Engineer: The target is a cystatin domain-containing protein from teleost fish: MGGRSEASMDEQGVKDALQYAVVEHNKERNDLYISQVAKVVKVEKQVVAGIKYYFTVEMARTSCRKGGVEKLCAVHDDPEIAAPYECTFDVWSQPWIHSIVVTKGCNH

The starting nanobody, numbered sequentially along its chain, is: QVQLQESGGGLVQAGGSLRLSCAASGSISSIYLMTWYRQAPGKQREWVATMVNGVKLHYASSVEGRFTLSRDNAKNTVYLQMNSLKPEDTAVYYCNLNDDYGEYWGQGTQVTVSS

Here is the predicted structure of the unmutated complex.
């Protein structure tokens, strides 16, 4: 198995994995507003049976509501509403069994 | 830094064969995934096959038994042998390499299967 190494947000696999994790995060939260990534703190990856991506991000509420039609969801201008919080997402992708598994840890 | 170059695409009649090549320039880790994807116009990119660390091979059900991955380490090249081609195999085929240092994509090679 390969070692765990720093990865770049320029990698398509990294972008796809983070987007999948954020969509799952929003489905699981009981919150009126959609949260999005405000800051990427660290990205790592590991070639295993598939690829495992390790994200450390700052999430924050946007102006978009769940079920809304907005296409662009900027982080809310009001810091009290944005209320940033740190999450980790571990995303393990194995396309040959059509599996993407997200394990998350948020400090909210 | 790795650059990938696909070759071997073309026009072929149904039932025919093509061999695609994905040649890597530069140094790659001994631990990597090499994946073929394909994309037909107006469709999402579809996973076709993956080689794990040059040994373990995985195929999409739509191509299993018809397509075969292999490699030539001396040439830093992975091959996709495509037999019994069908019109639904028509697509641009992309190779992708993912290792400890990065993710790399080729520019794609067109495969067209006529009936």
């Amino acid at each position: 198995m390969g070692g765990r190494s720093e990865a770049s947000m320029d990698e398509q696999g990294v972008k796809d994995a983070l987007q999948y994790a954020v969509v799952e995060h929003n489905k699981e939260r009981n919150d009126l507003y959609i949260s999005q990534v405000a800051k990427v703190v660290k990205v790592e990856k590991q070639v295993v049976a598939g690829i495992k991506y390790y994200f450390t991000v700052e999430m924050a509420r946007t102006s978009c509501r769940k079920g809304g039609v907005e296409k662009l969801c900027a982080v809310h201008d009001d810091p009290e509403i944005a209320a940033p919080y740190e999450c980790t997402f571990d995303v393990w992708s194995q396309p040959w069994i059509h599996s993407i598994v997200v394990t998350k840890g948020c400090n909210h | 830094q790795v650059q990938l170059q696909e070759s071997g695409g073309g026009l072929v009649q149904a039932g025919g064969s093509l061999r695609l090549s994905c040649a890597a320039s530069g140094s790659i880790s001994s631990i990597y995934l090499m994946t073929w994807y394909r994309q037909a116009p107006g469709k999402q990119r579809e996973w076709v096959a993956t080689m794990v660390n040059g040994v373990k091979l995985h195929y999409a059900s739509s191509v299993e038994g018809r397509f075969t991955l292999s490699r030539d380490n001396a040439k830093n090249t992975v091959y996709l042998q495509m037999n019994s081609l069908k019109p639904e195999d028509t697509a641009v085929y992309y190779c992708n390499l993912n290792d400890d240092y990065g993710e790399y994509w080729g520019q794609g090679t067109q495969v067209t299967v006529s009936s």

Analyst: All structures here are computed, and every verdict on binding comes from a prediction about the interface rather than a measurement.

Engineer: What happens with I31F and E103N?

Analyst: Predicted binding is sharply reduced, with no reliable pose. In the starting design, Ile31 in CDR1 rests against the target's Met1, Gly2 and Val47. Glu103 in CDR3 hydrogen-bonds to the backbone of the target's Gln12 and Gly13, despite a like charge nearby on Glu11. Either mutation could be responsible.

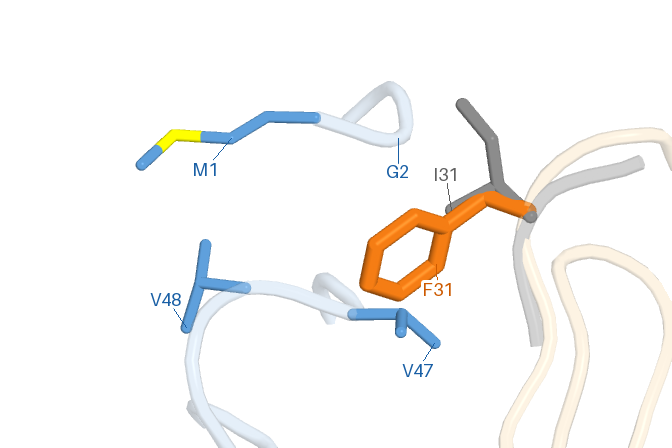
I31F near target Met1, Gly2 and Val47, with the old side chain gray, the new one orange and the target blue. Dashes in these pictures mark polar contacts in a single prediction; only those that persist from model to model count as bonds in the text.

Engineer: And I31N with L33A?

Analyst: This mutant underperforms badly in silico and has no dependable placement. Leu33 in CDR1 covers the target's Val47, Gly50 and Ile51. Alanine may leave that hydrophobic patch underfilled, though position 31 changes too.

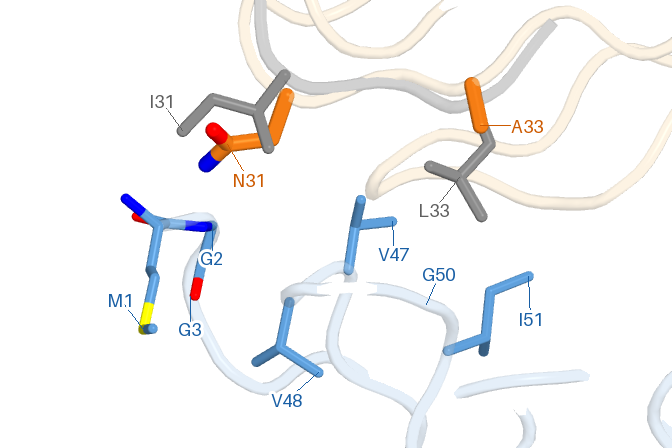
I31N and L33A near target Met1, Val47 and Ile51.

Engineer: How about V52H and D99Y?

Analyst: Predicted binding falls steeply, and the pose is uncertain. Val52 in CDR2 lies against the target's Trp96, while the backbone of Asp99 in CDR3 bonds to the target's Lys45. Both replacements are bulkier, so crowding is possible at either site.

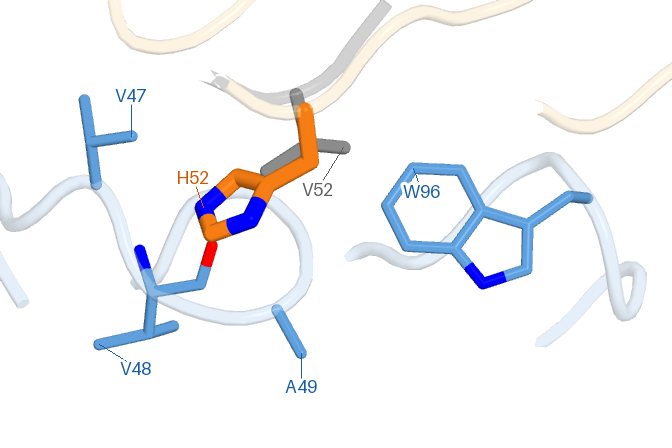
V52H near target Val47 and Trp96.

Engineer: What do D100N and E103L do?

Analyst: They greatly reduce predicted binding, leaving no credible complex. The backbone of Asp100 in CDR3 bonds to the target's Ser5. The pair removes negative charge from this loop, and leucine's side chain cannot make Glu103's hydrogen bonds.

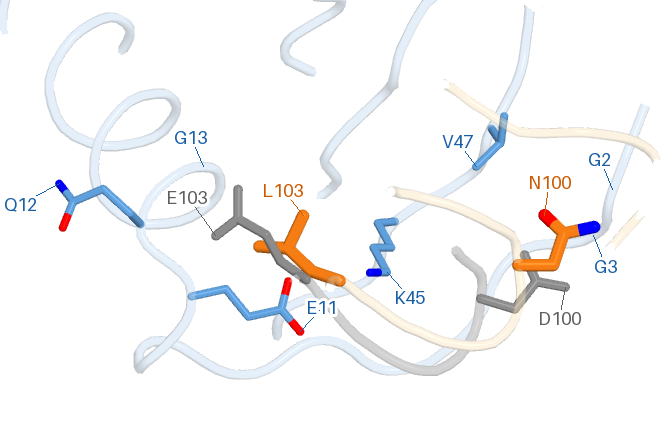
E103L and D100N near target Glu11, Gln12 and Lys45.

Engineer: What about I31V with N98R?

Analyst: It underperforms by a wide margin in silico, without settling into a pose. Asn98 in CDR3 hydrogen-bonds to the target's Lys45 and sits against Ile51. A long, positive arginine may fit poorly beside that lysine, but its effect is mixed with the shortening at 31.

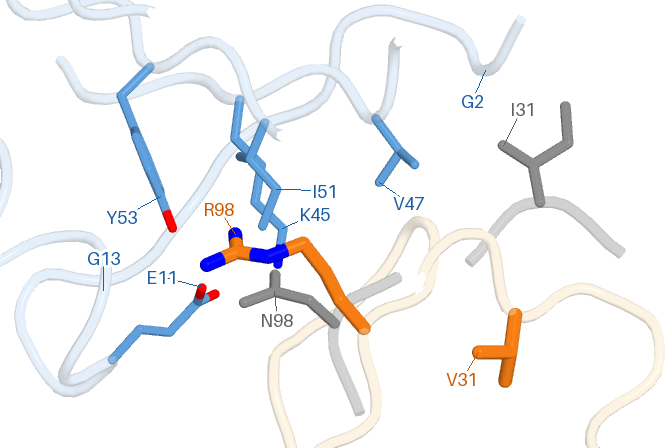
N98R and I31V near target Lys45, Val47 and Ile51.

Engineer: And Y32N with G102Y?

Analyst: Predicted binding is much reduced, and the placement is unreliable. Tyr32 in CDR1 only grazes the target's Val47, whereas Gly102 in CDR3 bonds through its backbone to the target's Lys45. Glycine may permit a close approach that tyrosine obstructs.

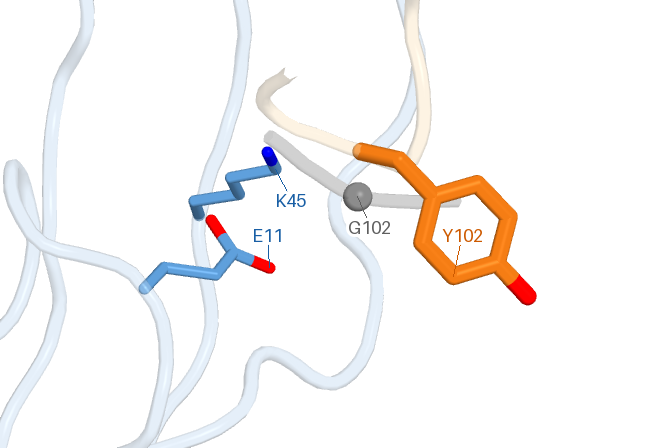
G102Y near target Glu11 and Lys45.

Engineer: How does T50I fare?

Analyst: It outperforms the start in silico and becomes the best design so far. Thr50 in CDR2 touches the target's Trp96; isoleucine reaches Pro95 as well, and the binder's Leu33 gains contact with Trp96. A larger nonpolar side chain probably suits these rings better than a hydroxyl does.

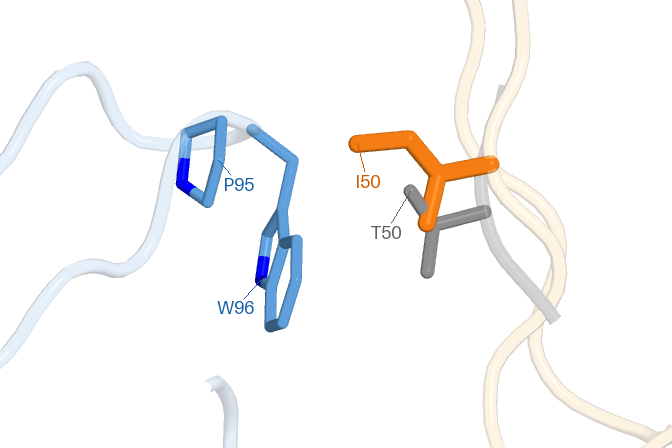
T50I near target Pro95 and Trp96.

Engineer: On that design, what about D100T and E103V?

Analyst: The mutant underperforms heavily in silico, with no trustworthy pose. Short, branched residues replace the acids that contact the target's Ser5, Gln12 and Gly13. Lost charge, lost hydrogen bonds or altered loop shape could all contribute.

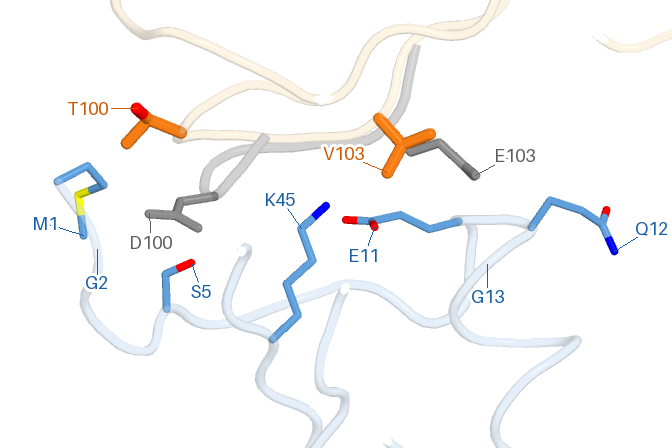
E103V and D100T near target Ser5, Gln12 and Gly13.

Engineer: And Y32N with Y101N?

Analyst: Predicted binding is improved, and both mutations carry forward. Asn32 still just brushes the target's Val47, and position 101 in CDR3 has no stable contact before or after. However, the binder's Asn98 gains a hydrogen bond to the target's Tyr53, suggesting an indirect effect. The result also points to G102Y as the problem in the earlier Y32N mutant.

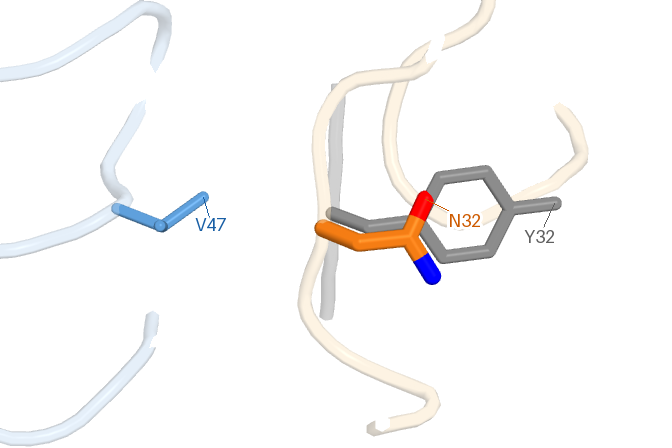
Y32N near target Val47.

Engineer: What comes of N32P and D100I?

Analyst: Predicted binding drops far below the best design so far, and no clear pose emerges. Proline may distort CDR1 beside the target's Val47, or isoleucine may disturb the backbone bond from position 100 to the target's Ser5.

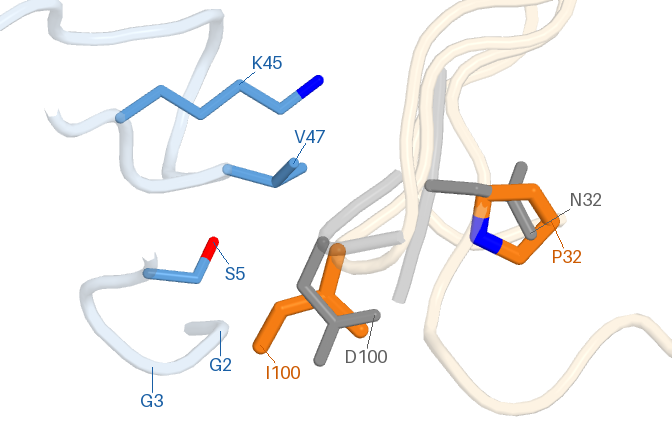
D100I and N32P near target Ser5, Lys45 and Val47.

Engineer: How about I31N with D99Q?

Analyst: This pair outperforms in silico, giving a new best design so far. Asn31 keeps the contacts with the target's Met1, Gly2 and Val47, and Gln99 keeps the backbone bond to Lys45, so the contacts leave the gain unexplained. Since Asn31 is tolerated here, L33A looks the likelier cause of their earlier joint loss.

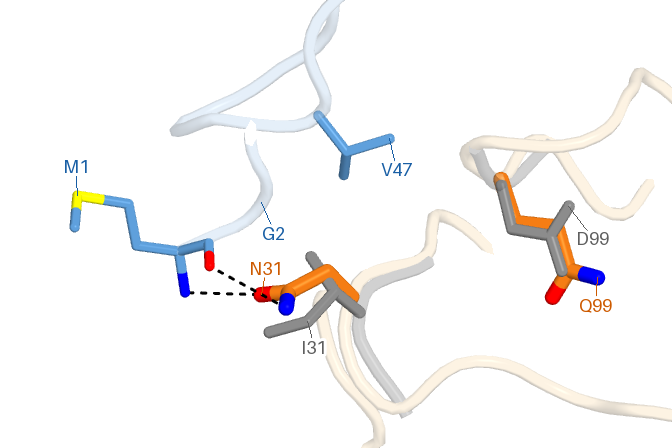
I31N and D99Q near target Met1, Gly2 and Val47.

Engineer: And H58V with G102V?

Analyst: There is a large reduction in predicted binding, and the pose becomes doubtful. His58 in CDR2 lies against the target's Trp96, and valine offers no ring for that contact. Replacing Gly102 may also upset its bond to the target's Lys45.

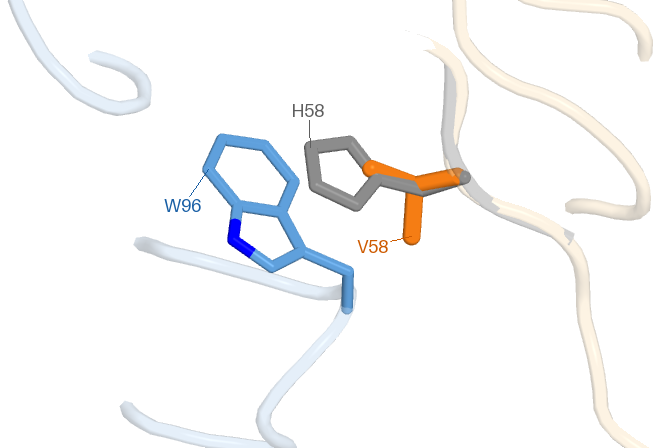
H58V near target Trp96.

Engineer: What does I50T do?

Analyst: It underperforms in silico, so Ile50 stays. Threonine keeps the target's Trp96 but loses Pro95, while the binder's Leu33 picks up the target's Val47 again. This reversal supports the value of nonpolar coverage at 50.

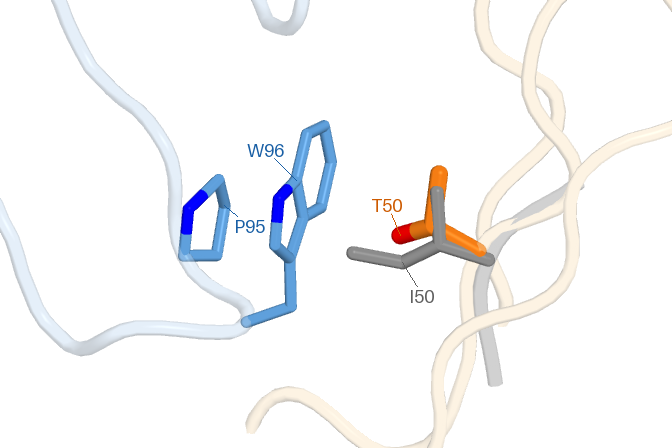
I50T near target Pro95 and Trp96.

Engineer: What about N31Y and V52S?

Analyst: Predicted binding is improved, making this the best design so far. Tyr31 meets the same target residues, Met1, Gly2 and Val47, while Ser52 gives up valine's contact with Trp96. The tyrosine ring may cover its patch more fully, but neither mutation can be credited alone.

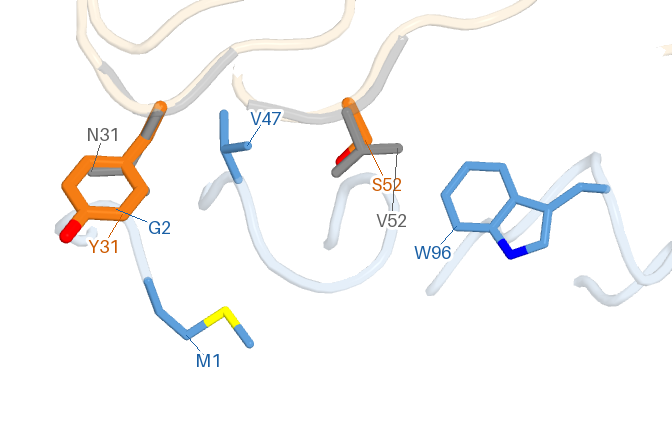
N31Y and V52S near target Met1, Gly2, Val47 and Trp96.

Engineer: And L33F?

Analyst: It underperforms severely in silico, with no reliable placement. Leu33 now sits against the target's Gly50, Ile51 and Trp96. Phenylalanine is also hydrophobic, so size or shape is the probable issue. Together with the alanine mutant, this suggests a snug site.

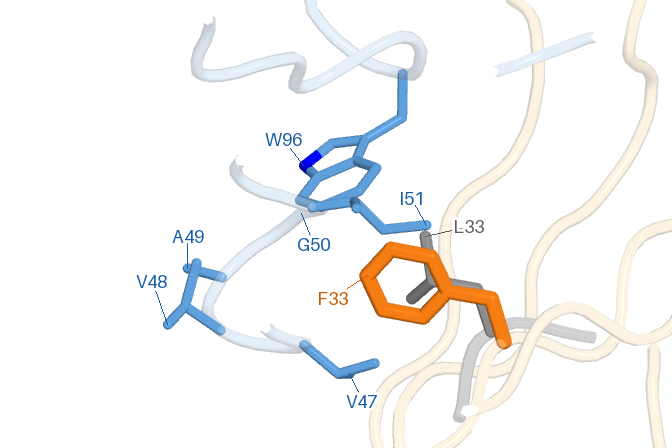
L33F near target Gly50, Ile51 and Trp96.

Engineer: How does N98L fare?

Analyst: Predicted binding is greatly reduced, and the complex is poorly defined. Asn98 hydrogen-bonds to the target's Lys45 and Tyr53 while touching Ile51. Leucine is similar in size but lacks the amide, so polarity appears to matter.

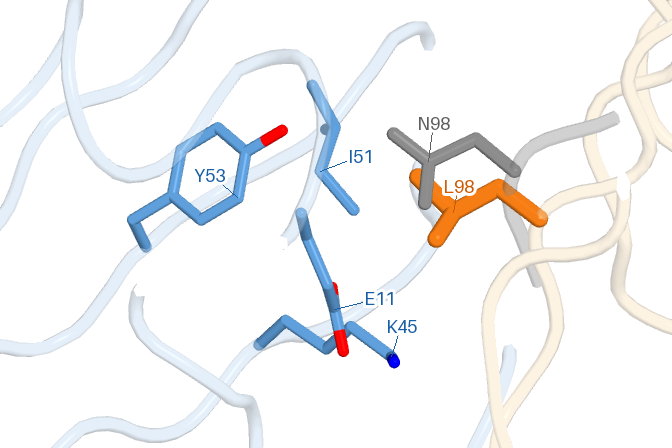
N98L near target Lys45, Ile51 and Tyr53.

Engineer: And D100N by itself?

Analyst: It falls far behind in silico, with no dependable pose. Asp100's bond to the target's Ser5 uses its backbone, which asparagine retains, so that contact doesn't explain the loss. The charge may matter, perhaps by attracting the target's Lys45 or shaping CDR3. That would fit the threonine and isoleucine mutants too.

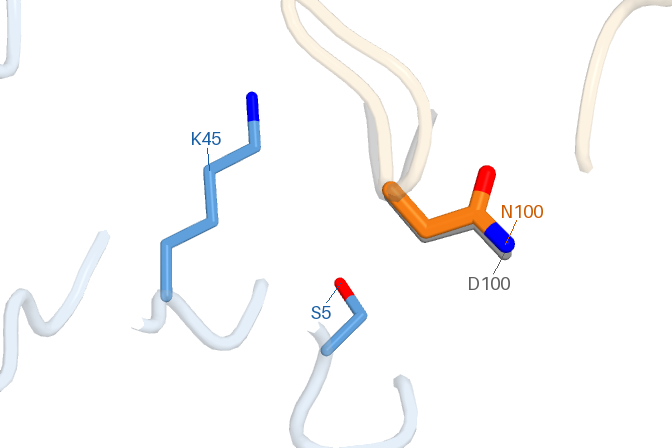
D100N near target Ser5 and Lys45.

Engineer: What about N98Q?

Analyst: Predicted binding is reduced, though less than with leucine. Glutamine keeps the bonds to the target's Lys45 and Tyr53 and the contact with Ile51. With the same partners, the cause is unclear, but the longer side chain may fit less comfortably. Asn98 stays.

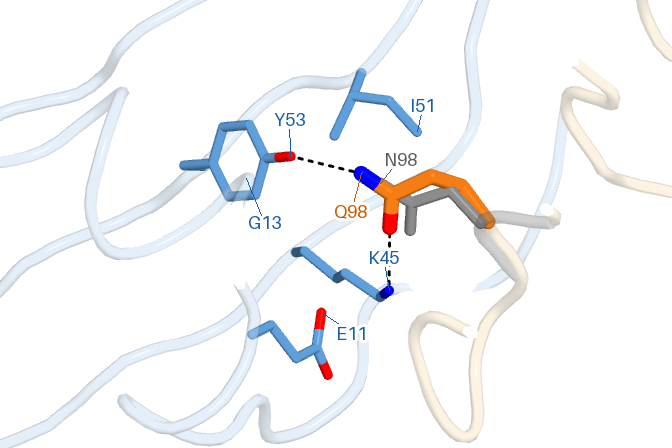
N98Q near target Lys45, Ile51 and Tyr53.

Engineer: Which design is best overall?

Analyst: The one carrying I31Y, Y32N, T50I, V52S, D99Q and Y101N. It far outperforms the start in silico, and its interface is predicted with confidence. Its sequence is: QVQLQESGGGLVQAGGSLRLSCAASGSISSYNLMTWYRQAPGKQREWVAIMSNGVKLHYASSVEGRFTLSRDNAKNTVYLQMNSLKPEDTAVYYCNLNQDNGEYWGQGTQVTVSS

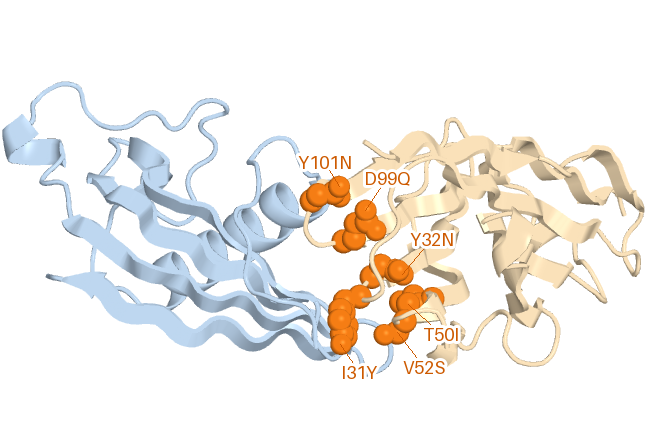
The whole final complex, with the target pale blue, the binder pale orange and side chains that differ from the start as orange spheres.

Engineer: What does this target want from a binder?

Analyst: The predictions favor close, largely nonpolar packing around the target's Pro95 and Trp96, supplied by the binder's Ile50, Leu33, His58 and framework Trp47. Position 50 does better with isoleucine than threonine, and 33 seems to need leucine's size.

Along the target's Lys45 and Tyr53, they favor a short amide at binder position 98, with backbone bonds to Lys45 from 99 and 102. Asp100 appears to need its charge. Gly102 and Glu103 are worth keeping, although they only change in paired mutations. Glu103 and framework Trp105 cover the target's Gln12.

Binder position 31 accepts varied side chains against the target's Met1, Gly2 and Val47, and smaller polar residues are tolerated at 32, 52 and 101. The predictions argue against an aromatic ring at 33, a longer or nonpolar residue at 98, and removing the acid at 100.